Side-chain swaps in an antibody Fv against a YtkA-like domain

The surface covered by the antibody Fv was a patch of strands and loops on the YtkA-like domain-containing protein from Bacillus thermotolerans. At its centre, a loop ran into a strand and offered exposed backbone for hydrogen bonding.

Target sequence: MLEVEILVPEKISLNQETILKVQVTQGKEYVEDAKEVKFELWKENQKKNSELLLAEHQGNGIYSVNKTFDEKGTYHLQTHVTARSLHTMPTKKLVVGELPKEETQSSGEGS

Starting design: VH: QVQLQQSAAELARPGASVKMSCKASGYTFTSFYVHWIKQRPGQGLEWIGSIDTYSGYAEYNQKFRDKTTLTADKSSSTAYMQLSSLTSEDSAVYYCARIDWGGTDGAYWGQGTLVTVSA VL: QAVVTQESALTTSPGETVTLTCRSSTGAITKGNFVNWVQEKPDHLFTGLIGGTSNRLPGVPARFSGSLIGDKAALTITGAQTEDEAIYFCALLYKARTVFGGGTKLTVL

The predicted pose of the binder on its target:
């Protein structure tokens, strides 16, 4: 089984470059030879409008791509990993434009 | 339990086509490629190709590129192989297999489909 | 066009250790070839043994082990049993292509 750890914070700031990344392992080994790592990203209830981003290997089984979000809301990141005749696609929920209460109580974020 | 159930033996004439099936059960069909392998009587194994059951993209051994077409139907969890322009060289047992090259999951083979090409 | 070569036949006895080898015409076999070993028993019963060079597949007896020895891949059976009489194939992955060896007939007497 391919094991995929999604290494992206659940809360993301608008109009700032975010690194979307996974670490891929099989057993105790990093999978550095994935045929393809592709991120499918869509806003809640809008999967028909999903975006596909091709990730690049950065070393130690880490695959990443940069994304800047321009709309607030809840998003889903589905990570498609193909390697060694296997395919797996775990999904993580992301929140864009809302930060932890103690760090982001600025009314300026809404403008 | 993981199973790959292959379709029944085929008897065909030279120049005809046959299409055989490999029905998967006991696992998520789209999580594993399906591989196809040829074995002629008393001989070793030849890899024909594989299909990514999620995307439908197939990879072929060049020897079989013009001979074979691999497809998959997600809704029925079934992979297919079509052989065209049959000759006596195509008489063999054909296997489907689920292979994890890294070896953390099991490998499973179908029971084989015998194809006999005779005039 | 890789050719993968195996011993055509080997004979061993119950309790002995036997090593089957697999050689590639393109050079040394590496972990990047993800060597798999498959057992064939009558009638056309195929069982996977080893993947990723050395990873024993689930349910495979501990007497089977895989390794790289020099330029070759090896399947070692430590303490062979009469039910191990079979044909053994290695398979190598070359990026997107798979090549099987010719198979080794193991006789256990």
């Amino acid at each position: 089984m391919l094991e995929v750890e999604i290494l992206v914070p659940e809360k993301i700031s608008l109009n700032q470059e975010t690194i979307l990344k996974v670490q891929v392992t099989q057993g105790k080994e990093y999978v550095e030879d994935a045929k393809e790592v592709k991120f499918e990203l869509w806003k809640e209830n809008q999967k028909k409008n999903s975006e596909l981003l091709l990730a690049e290997h950065q070393g130690n089984g880490i695959y990443s791509v940069n994304k800047t979000f321009d709309e607030k809301g809840t998003y889903h990141l589905q990570t498609h990993v193909t390697a060694r005749s296997l395919h797996t696609m775990p999904t993580k929920k992301l929140v864009v434009g809302e930060l932890p209460k103690e760090e982001t109580q600025s009314s300026g974020e809404g403008s | 339990q993981v199973q790959l159930q292959q379709s029944a033996a085929e008897l065909a004439r030279p120049g005809a086509s046959v299409k055989m099936s490999c029905k998967a059960s006991g696992y998520t069909f789209t999580s594993f490629y399906v591989h196809w392998i040829k074995q002629r009587p008393g001989q070793g194994l030849e890899w024909i190709g594989s299909i990514d059951t999620y995307s439908g993209y197939a990879e072929y051994n060049q020897k079989f590129r013009d001979k074979t077409t691999l497809t998959a139907d997600k809704s029925s969890s079934t992979a297919y192989m079509q052989l065209s322009s049959l000759t006596s060289e195509d008489s063999a047992v054909y296997y489907c297999a689920r292979i994890d090259w890294g070896g953390t999951d099991g490998a499973y083979w179908g029971q084989g489909t015998l194809v006999t090409v005779s005039a | 066009q890789a050719v993968v070569t195996q011993e055509s036949a080997l004979t061993t006895s119950p309790g002995e250790t036997v090593t089957l080898t697999c050689r590639s015409s393109t050079g040394a076999i590496t972990k990047g070839n993800f060597v798999n070993w498959v057992q064939e028993k009558p009638d056309h019963l195929f069982t996977g043994l080893i993947g990723g060079t050395s990873n024993r597949l689930p349910g495979v007896p501990a007497r089977f082990s895989g390794s790289l020895i020099g330029d070759k891949a090896a399947l070692t059976i430590t303490g062979a049993q009469t039910e191990d009489e079979a044909i053994y194939f290695c398979a190598l992955l070359y990026k997107a292509r798979t090549v099987f060896g010719g198979g080794t007939k193991l006789t256990v007497l």

Residues were numbered sequentially along each chain, not by an antibody scheme. The central stretch was target R84 to H87, flanked by target M1, Q26, D33, K35, H80, T82 and M89. The heavy chain made most of the contacts, while light-chain F34 rested against target D33 and R84. All structures and effects on binding were computed, so they are plausible estimates rather than measurements. Each trial was compared with the baseline, the best design up to that point.

1. Once heavy-chain G102H was in the sequence, predicted affinity was far lower. This CDR-H3 glycine had only grazed target Q26 and R84, and the histidine variant could not be placed reliably on the target. The loop may have lacked room for a ring, or needed a backbone shape that glycine adopts easily. The starting design remained the baseline.

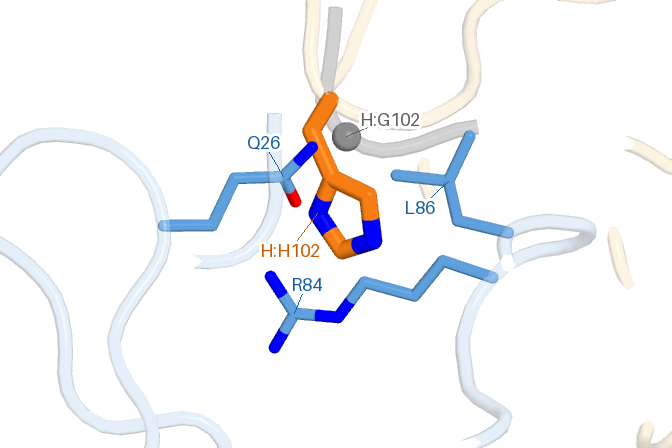
Heavy-chain G102H is overlaid on the earlier pose, with the old residue in gray, the new side chain in orange and target Q26, R84 and L86 in blue. The close-ups each come from a single predicted structure, whose polar contacts are dashed; the text goes by what most predictions agree on, which may be fewer bonds.

2. The swap heavy-chain Y33N was predicted to underperform the baseline by a wide margin. The CDR-H1 tyrosine had lain against target T82 and S85, its backbone hydrogen-bonded to that of S85. The variant gave no dependable complex and was dropped. A small polar amide probably could not replace the broad packing face of the ring.

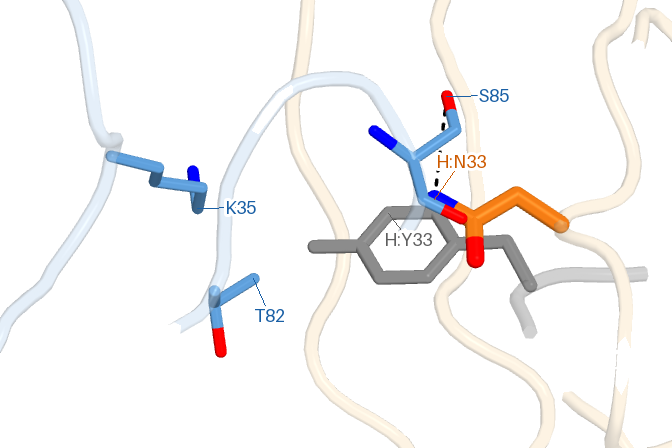
Heavy-chain Y33N is shown with target K35, T82 and S85.

3. In the modelled complex, heavy-chain D100R was a strongly affinity-reducing change. The CDR-H3 aspartate had hydrogen-bonded to target Q26 and rested on target L86, whereas the variant's position was uncertain. Arginine added length and reversed the charge near target R84, and either could have been responsible. The aspartate was retained.

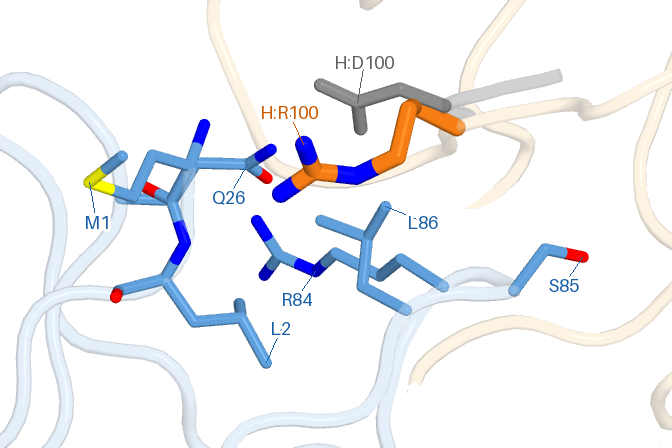
Heavy-chain D100R is overlaid on the earlier pose near target M1, Q26, R84 and L86.

4. With heavy-chain S31R in place, computed affinity fell sharply. This CDR-H1 position kept its backbone hydrogen bond to target H87, but contacts disappeared in CDR-H3. Heavy-chain D100 lost its hold on target Q26 and L86, and heavy-chain W101 lost its backbone bond to target R84. Accommodating the long, charged side chain may have shifted the Fv on the target. The swap was discarded.

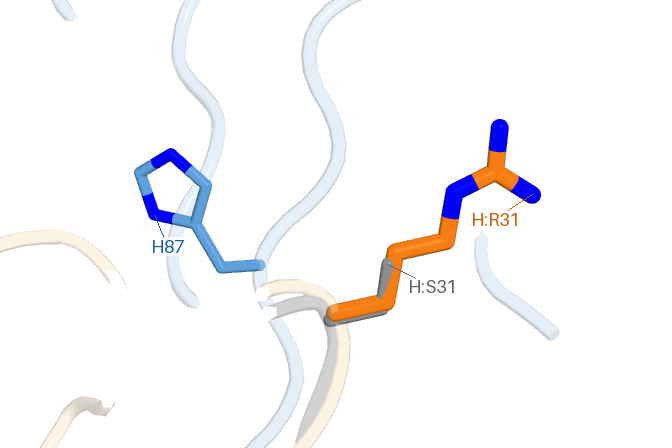
Heavy-chain S31R is shown beside target H87.

5. Heavy-chain G103P fell far behind the baseline in predicted binding. The CDR-H3 glycine had made only glancing contact with target Q26, yet no trustworthy arrangement emerged after the swap. Proline restricts the backbone and removes its amide hydrogen, so a distorted loop was a plausible cause. The glycine stayed.

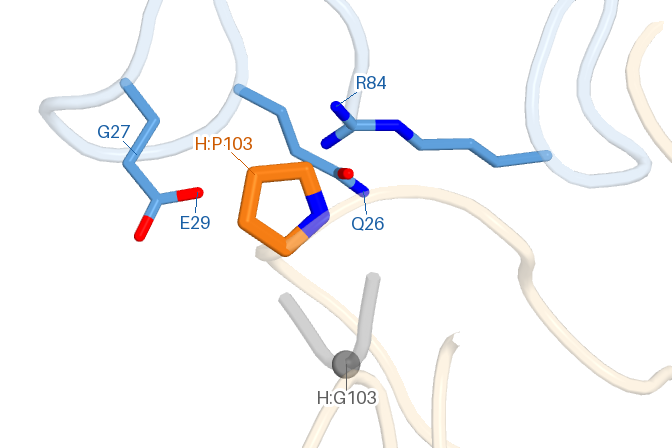
Heavy-chain G103P is overlaid on the earlier pose with target Q26, G27, E29 and R84.

6. For the Fv on its target, heavy-chain F32L was computed to reduce affinity greatly. The CDR-H1 phenylalanine had made a hydrophobic contact with target L86, and the variant had no well-defined binding position. Because leucine is also hydrophobic, the ring's size or flat shape seemed to matter. The baseline was unchanged.

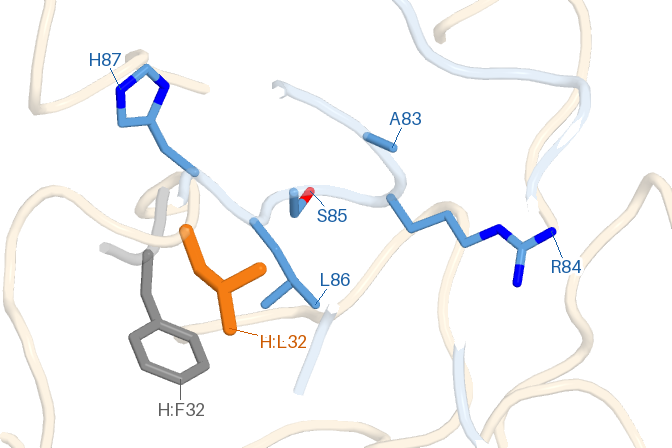
Heavy-chain F32L is overlaid on the earlier pose along target A83 to H87.

7. After heavy-chain E59M was introduced, expected affinity was much lower. The CDR-H2 glutamate had formed a salt bridge with target K35, which uncharged methionine cannot make. Loss of the negative charge may have contributed, although the new complex was too uncertain to confirm that. The glutamate was kept.

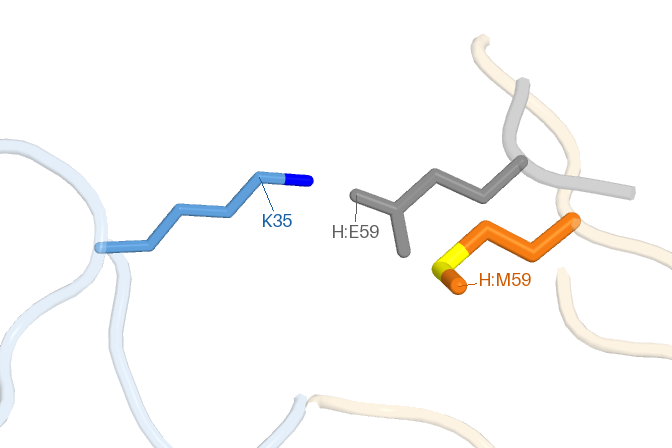
Heavy-chain E59M is shown with target K35.

8. Set against the baseline, heavy-chain I99P performed far worse in the prediction. The isoleucine, at the start of CDR-H3, had only brushed target R84 and S85, and the variant's contacts could not be established. Such light contact did not explain the loss, which may instead have reflected poorer support for the loop. The swap was dropped.

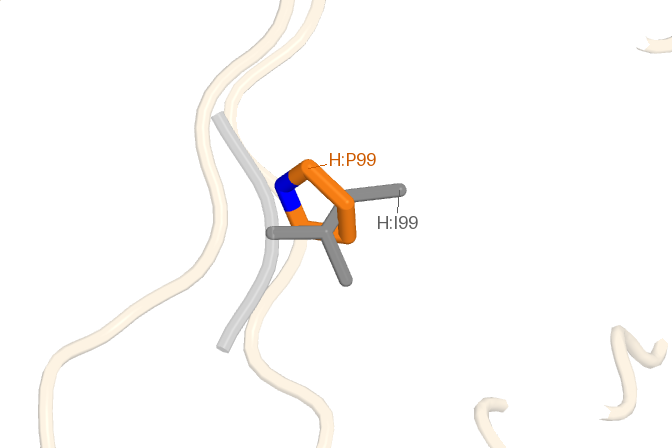
Heavy-chain I99P is shown with no target residue close enough to be drawn.

9. In the complex, heavy-chain W101G was predicted to weaken binding severely. The CDR-H3 tryptophan had pressed against target R84, paired with its backbone and hydrogen-bonded to target S85. The glycine variant found no convincing placement. Removing the indole probably both cost packing surface and loosened the backbone at the centre of the site. The tryptophan remained.

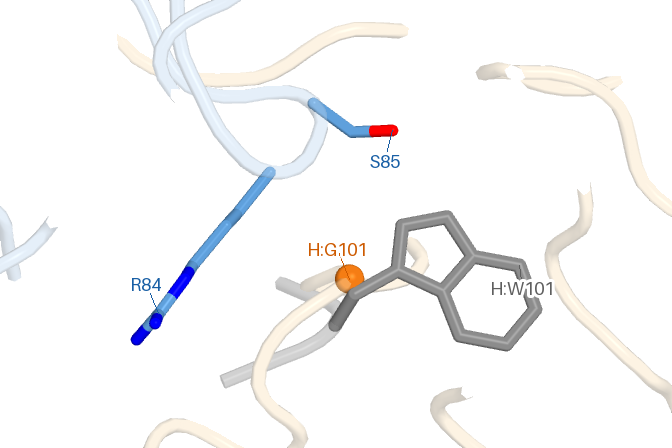
Heavy-chain W101G is shown with target R84 and S85.

10. Once heavy-chain Y57E and D100I were both present, modelled affinity was far lower. Heavy-chain Y57, in CDR-H2, had skimmed target K35, while heavy-chain D100 had engaged target Q26 and L86. The new interface was unresolved. An isoleucine side chain cannot hydrogen-bond to target Q26, which offered one explanation, but the swaps were not tested separately. Neither was kept.

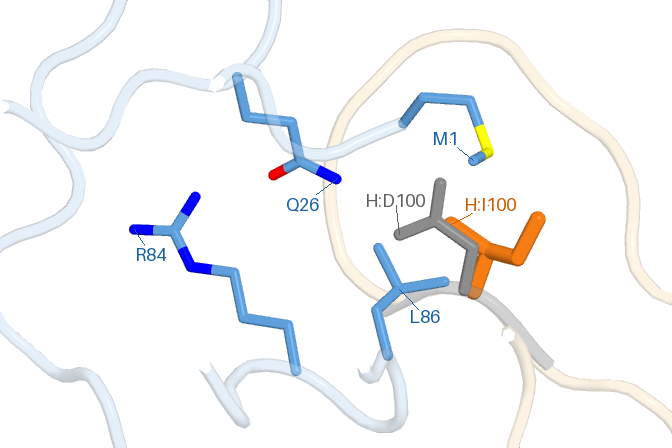
Heavy-chain D100I is shown with target M1, Q26, R84 and L86.

11. The swap heavy-chain G103Y trailed the baseline badly in computed binding. The glycine had sat just within reach of target Q26, and the tyrosine variant yielded no reliable complex. Since proline had also fared poorly here, this part of CDR-H3 appeared to need glycine's small size or backbone freedom. The baseline stood.

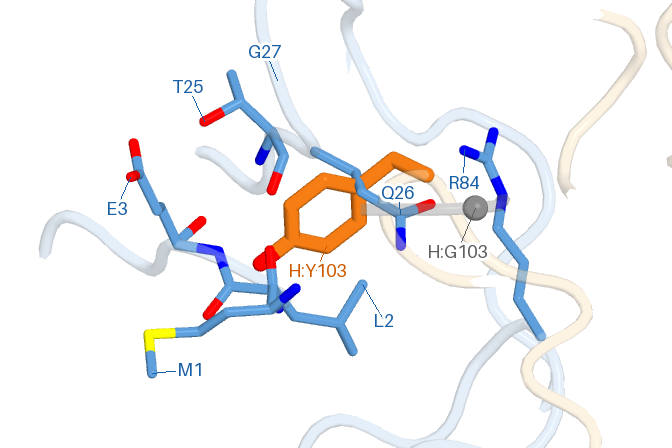
Heavy-chain G103Y is overlaid on the earlier pose near target M1, Q26, G27 and R84.

12. For the bound Fv, heavy-chain I99L brought a large predicted loss of affinity. Isoleucine's faint contacts with target R84 and S85 gave way to an uncertain interface, although leucine is its isomer. Together with the proline result, this suggested that branching close to the backbone helped to brace CDR-H3. The isoleucine was retained.

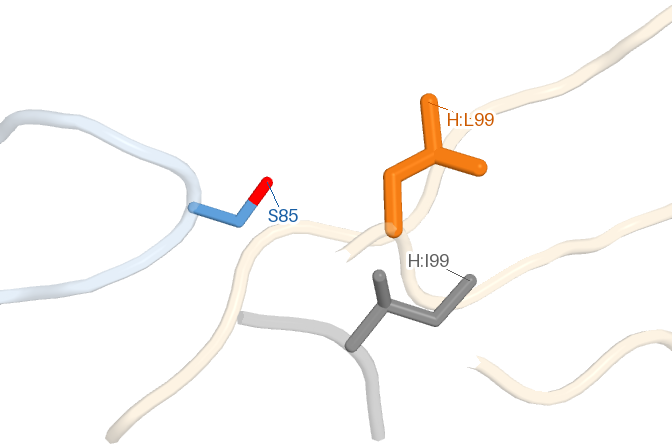
Heavy-chain I99L is shown beside target S85.

13. With heavy-chain Y33F in the sequence, predicted affinity was higher. Phenylalanine preserved the packing against target T82 and S85 and the backbone hydrogen bond to S85, so the contacts did not explain the gain. Removing the hydroxyl may have avoided the cost of partly burying a polar group, while keeping the ring that asparagine had lacked. This variant became the baseline.

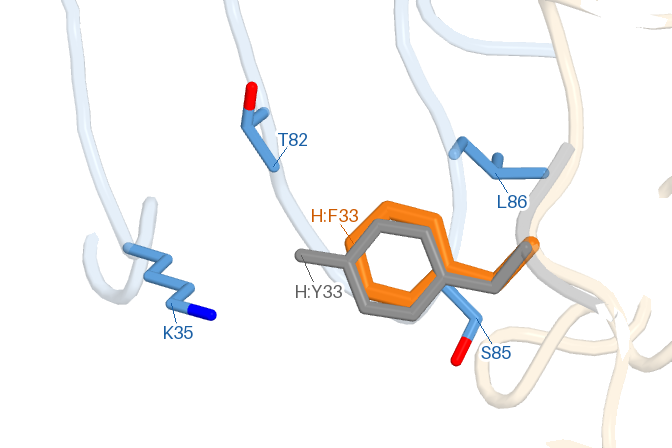
Heavy-chain Y33F is shown with target K35, T82, S85 and L86.

14. The pair heavy-chain F33D and D100N was predicted to underperform the new baseline heavily. The first swap replaced the ring against target T82 and S85 with a small charged group, and the second neutralized the side chain that met target Q26 and L86. The variant could not be positioned with confidence. Loss of the ring, loss of the charge at heavy-chain 100, or both may have mattered. Both swaps were discarded.

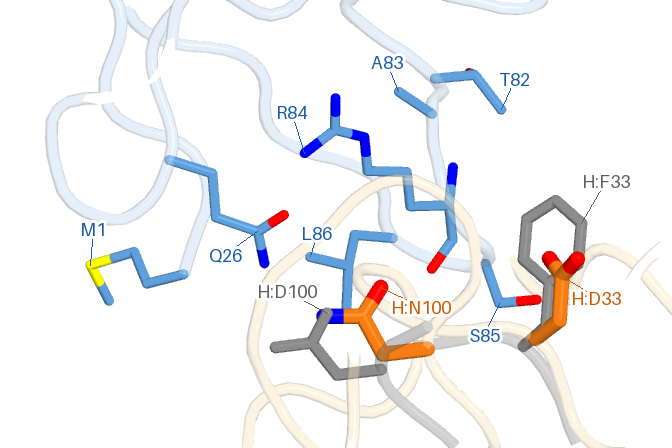
Heavy-chain F33D and D100N are overlaid on the earlier pose near target Q26, T82, R84, S85 and L86.

15. In the modelled complex, heavy-chain F33L with W101Y was a strongly affinity-reducing combination. Leucine kept the backbone bond and packing with target S85 but no longer lay against target T82. Tyrosine kept the backbone bond and packing with target R84, but rested on target S85 without hydrogen-bonding to it. Backbone pairing therefore seemed insufficient by itself, though the loss could not be assigned to either swap. Neither was carried forward.

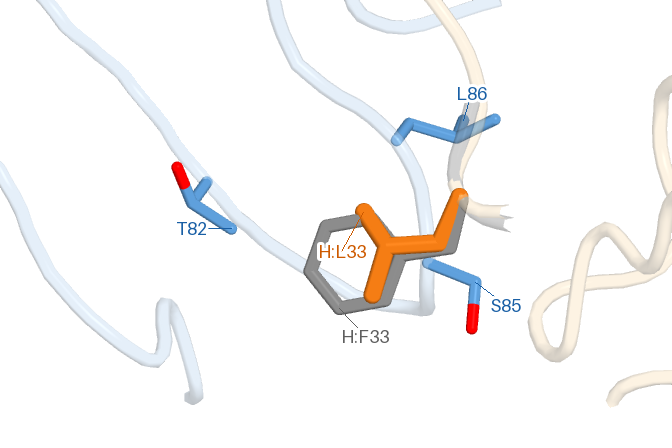
Heavy-chain F33L is shown with target T82, S85 and L86.

16. Once heavy-chain T30I and D105E were added, expected affinity rose. In CDR-H1, threonine had lightly touched target H87, and isoleucine also brushed target M89. In CDR-H3, glutamate lay against target M1 and hydrogen-bonded to its backbone, as aspartate had done. Extra hydrophobic surface near target M89 or an easier reach to target M1 could have helped, but neither swap was isolated. Both joined heavy-chain Y33F in the baseline.

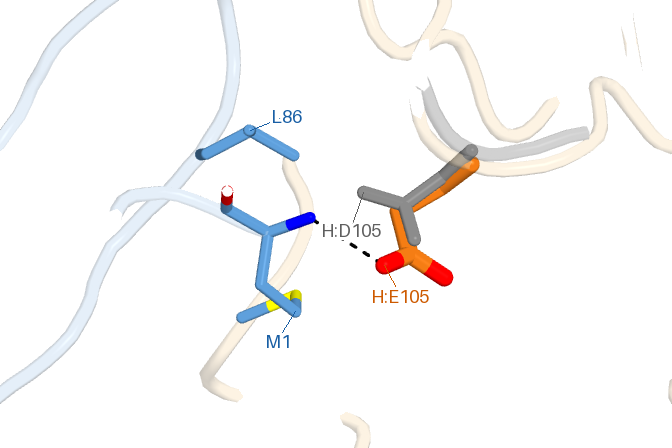
Heavy-chain D105E is shown with target M1 and L86.

17. Heavy-chain Y57I with E105F ranked far below the baseline in predicted binding. Isoleucine lost the tyrosine's slight contact with target K35 and found no stable partner on the target. Phenylalanine settled against target M1 and L86 but gave up the hydrogen bond to the M1 backbone, and neighbouring heavy-chain T104 lost its bond to that backbone too. The new packing apparently did not compensate, although the swap at heavy-chain 57 may have shared responsibility. Both were dropped.

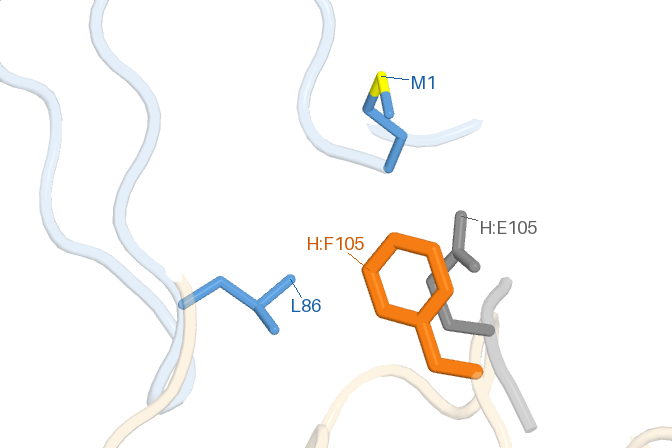
Heavy-chain E105F is shown with target M1 and L86.

The best design overall came from trial 16 and carried heavy-chain T30I, Y33F and D105E, with the light chain unchanged. It was predicted to bind better than the starting design, and its interface was modelled with confidence.

Final design: VH: QVQLQQSAAELARPGASVKMSCKASGYTFISFFVHWIKQRPGQGLEWIGSIDTYSGYAEYNQKFRDKTTLTADKSSSTAYMQLSSLTSEDSAVYYCARIDWGGTEGAYWGQGTLVTVSA VL: QAVVTQESALTTSPGETVTLTCRSSTGAITKGNFVNWVQEKPDHLFTGLIGGTSNRLPGVPARFSGSLIGDKAALTITGAQTEDEAIYFCALLYKARTVFGGGTKLTVL

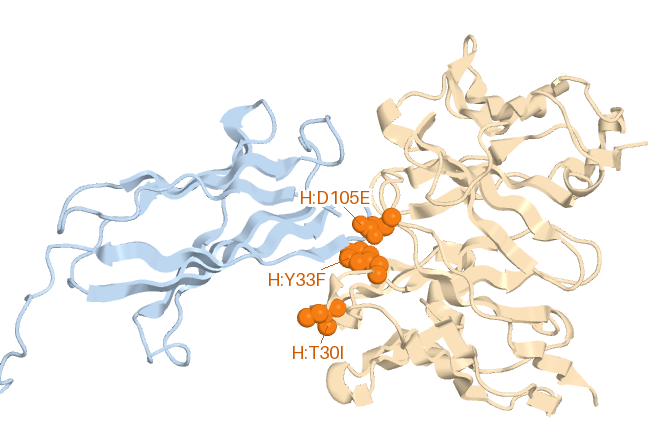
The whole final complex is shown with the target in pale blue, the binder in pale orange and the side chains from heavy-chain T30I, Y33F and D105E as orange spheres.

The predictions favored a binder that paired with the target's exposed backbone and surrounded it with aromatic side chains. Heavy-chain S31, F33 and W101 made the backbone bonds to target H87, S85 and R84, respectively. Phenylalanine was the best residue tried at heavy-chain 33, and the rings of heavy-chain F32, finally against target M1 and L86, and heavy-chain W101 were preferred to their replacements. Heavy-chain H35 bonded to target S85, heavy-chain Y54 covered target H80, H87 and M89, and light-chain F34 met target D33 and R84, although these binder positions were never varied.

Around target M1 and Q26, the favored side chains were polar: aspartate at heavy-chain 100, the unvaried threonine at 104 and an acidic residue at 105, where glutamate did well alongside isoleucine at heavy-chain 30. Glutamate was also preferred to methionine at heavy-chain 59, though its salt bridge to target K35 was not among the final contacts.

The predictions argued against shrinking the central rings, removing the acidic side chains or placing arginine at heavy-chain 31 or 100. They also favored leaving heavy-chain I99, G102 and G103 intact, since these residues hardly met the target but probably shaped the loop that did.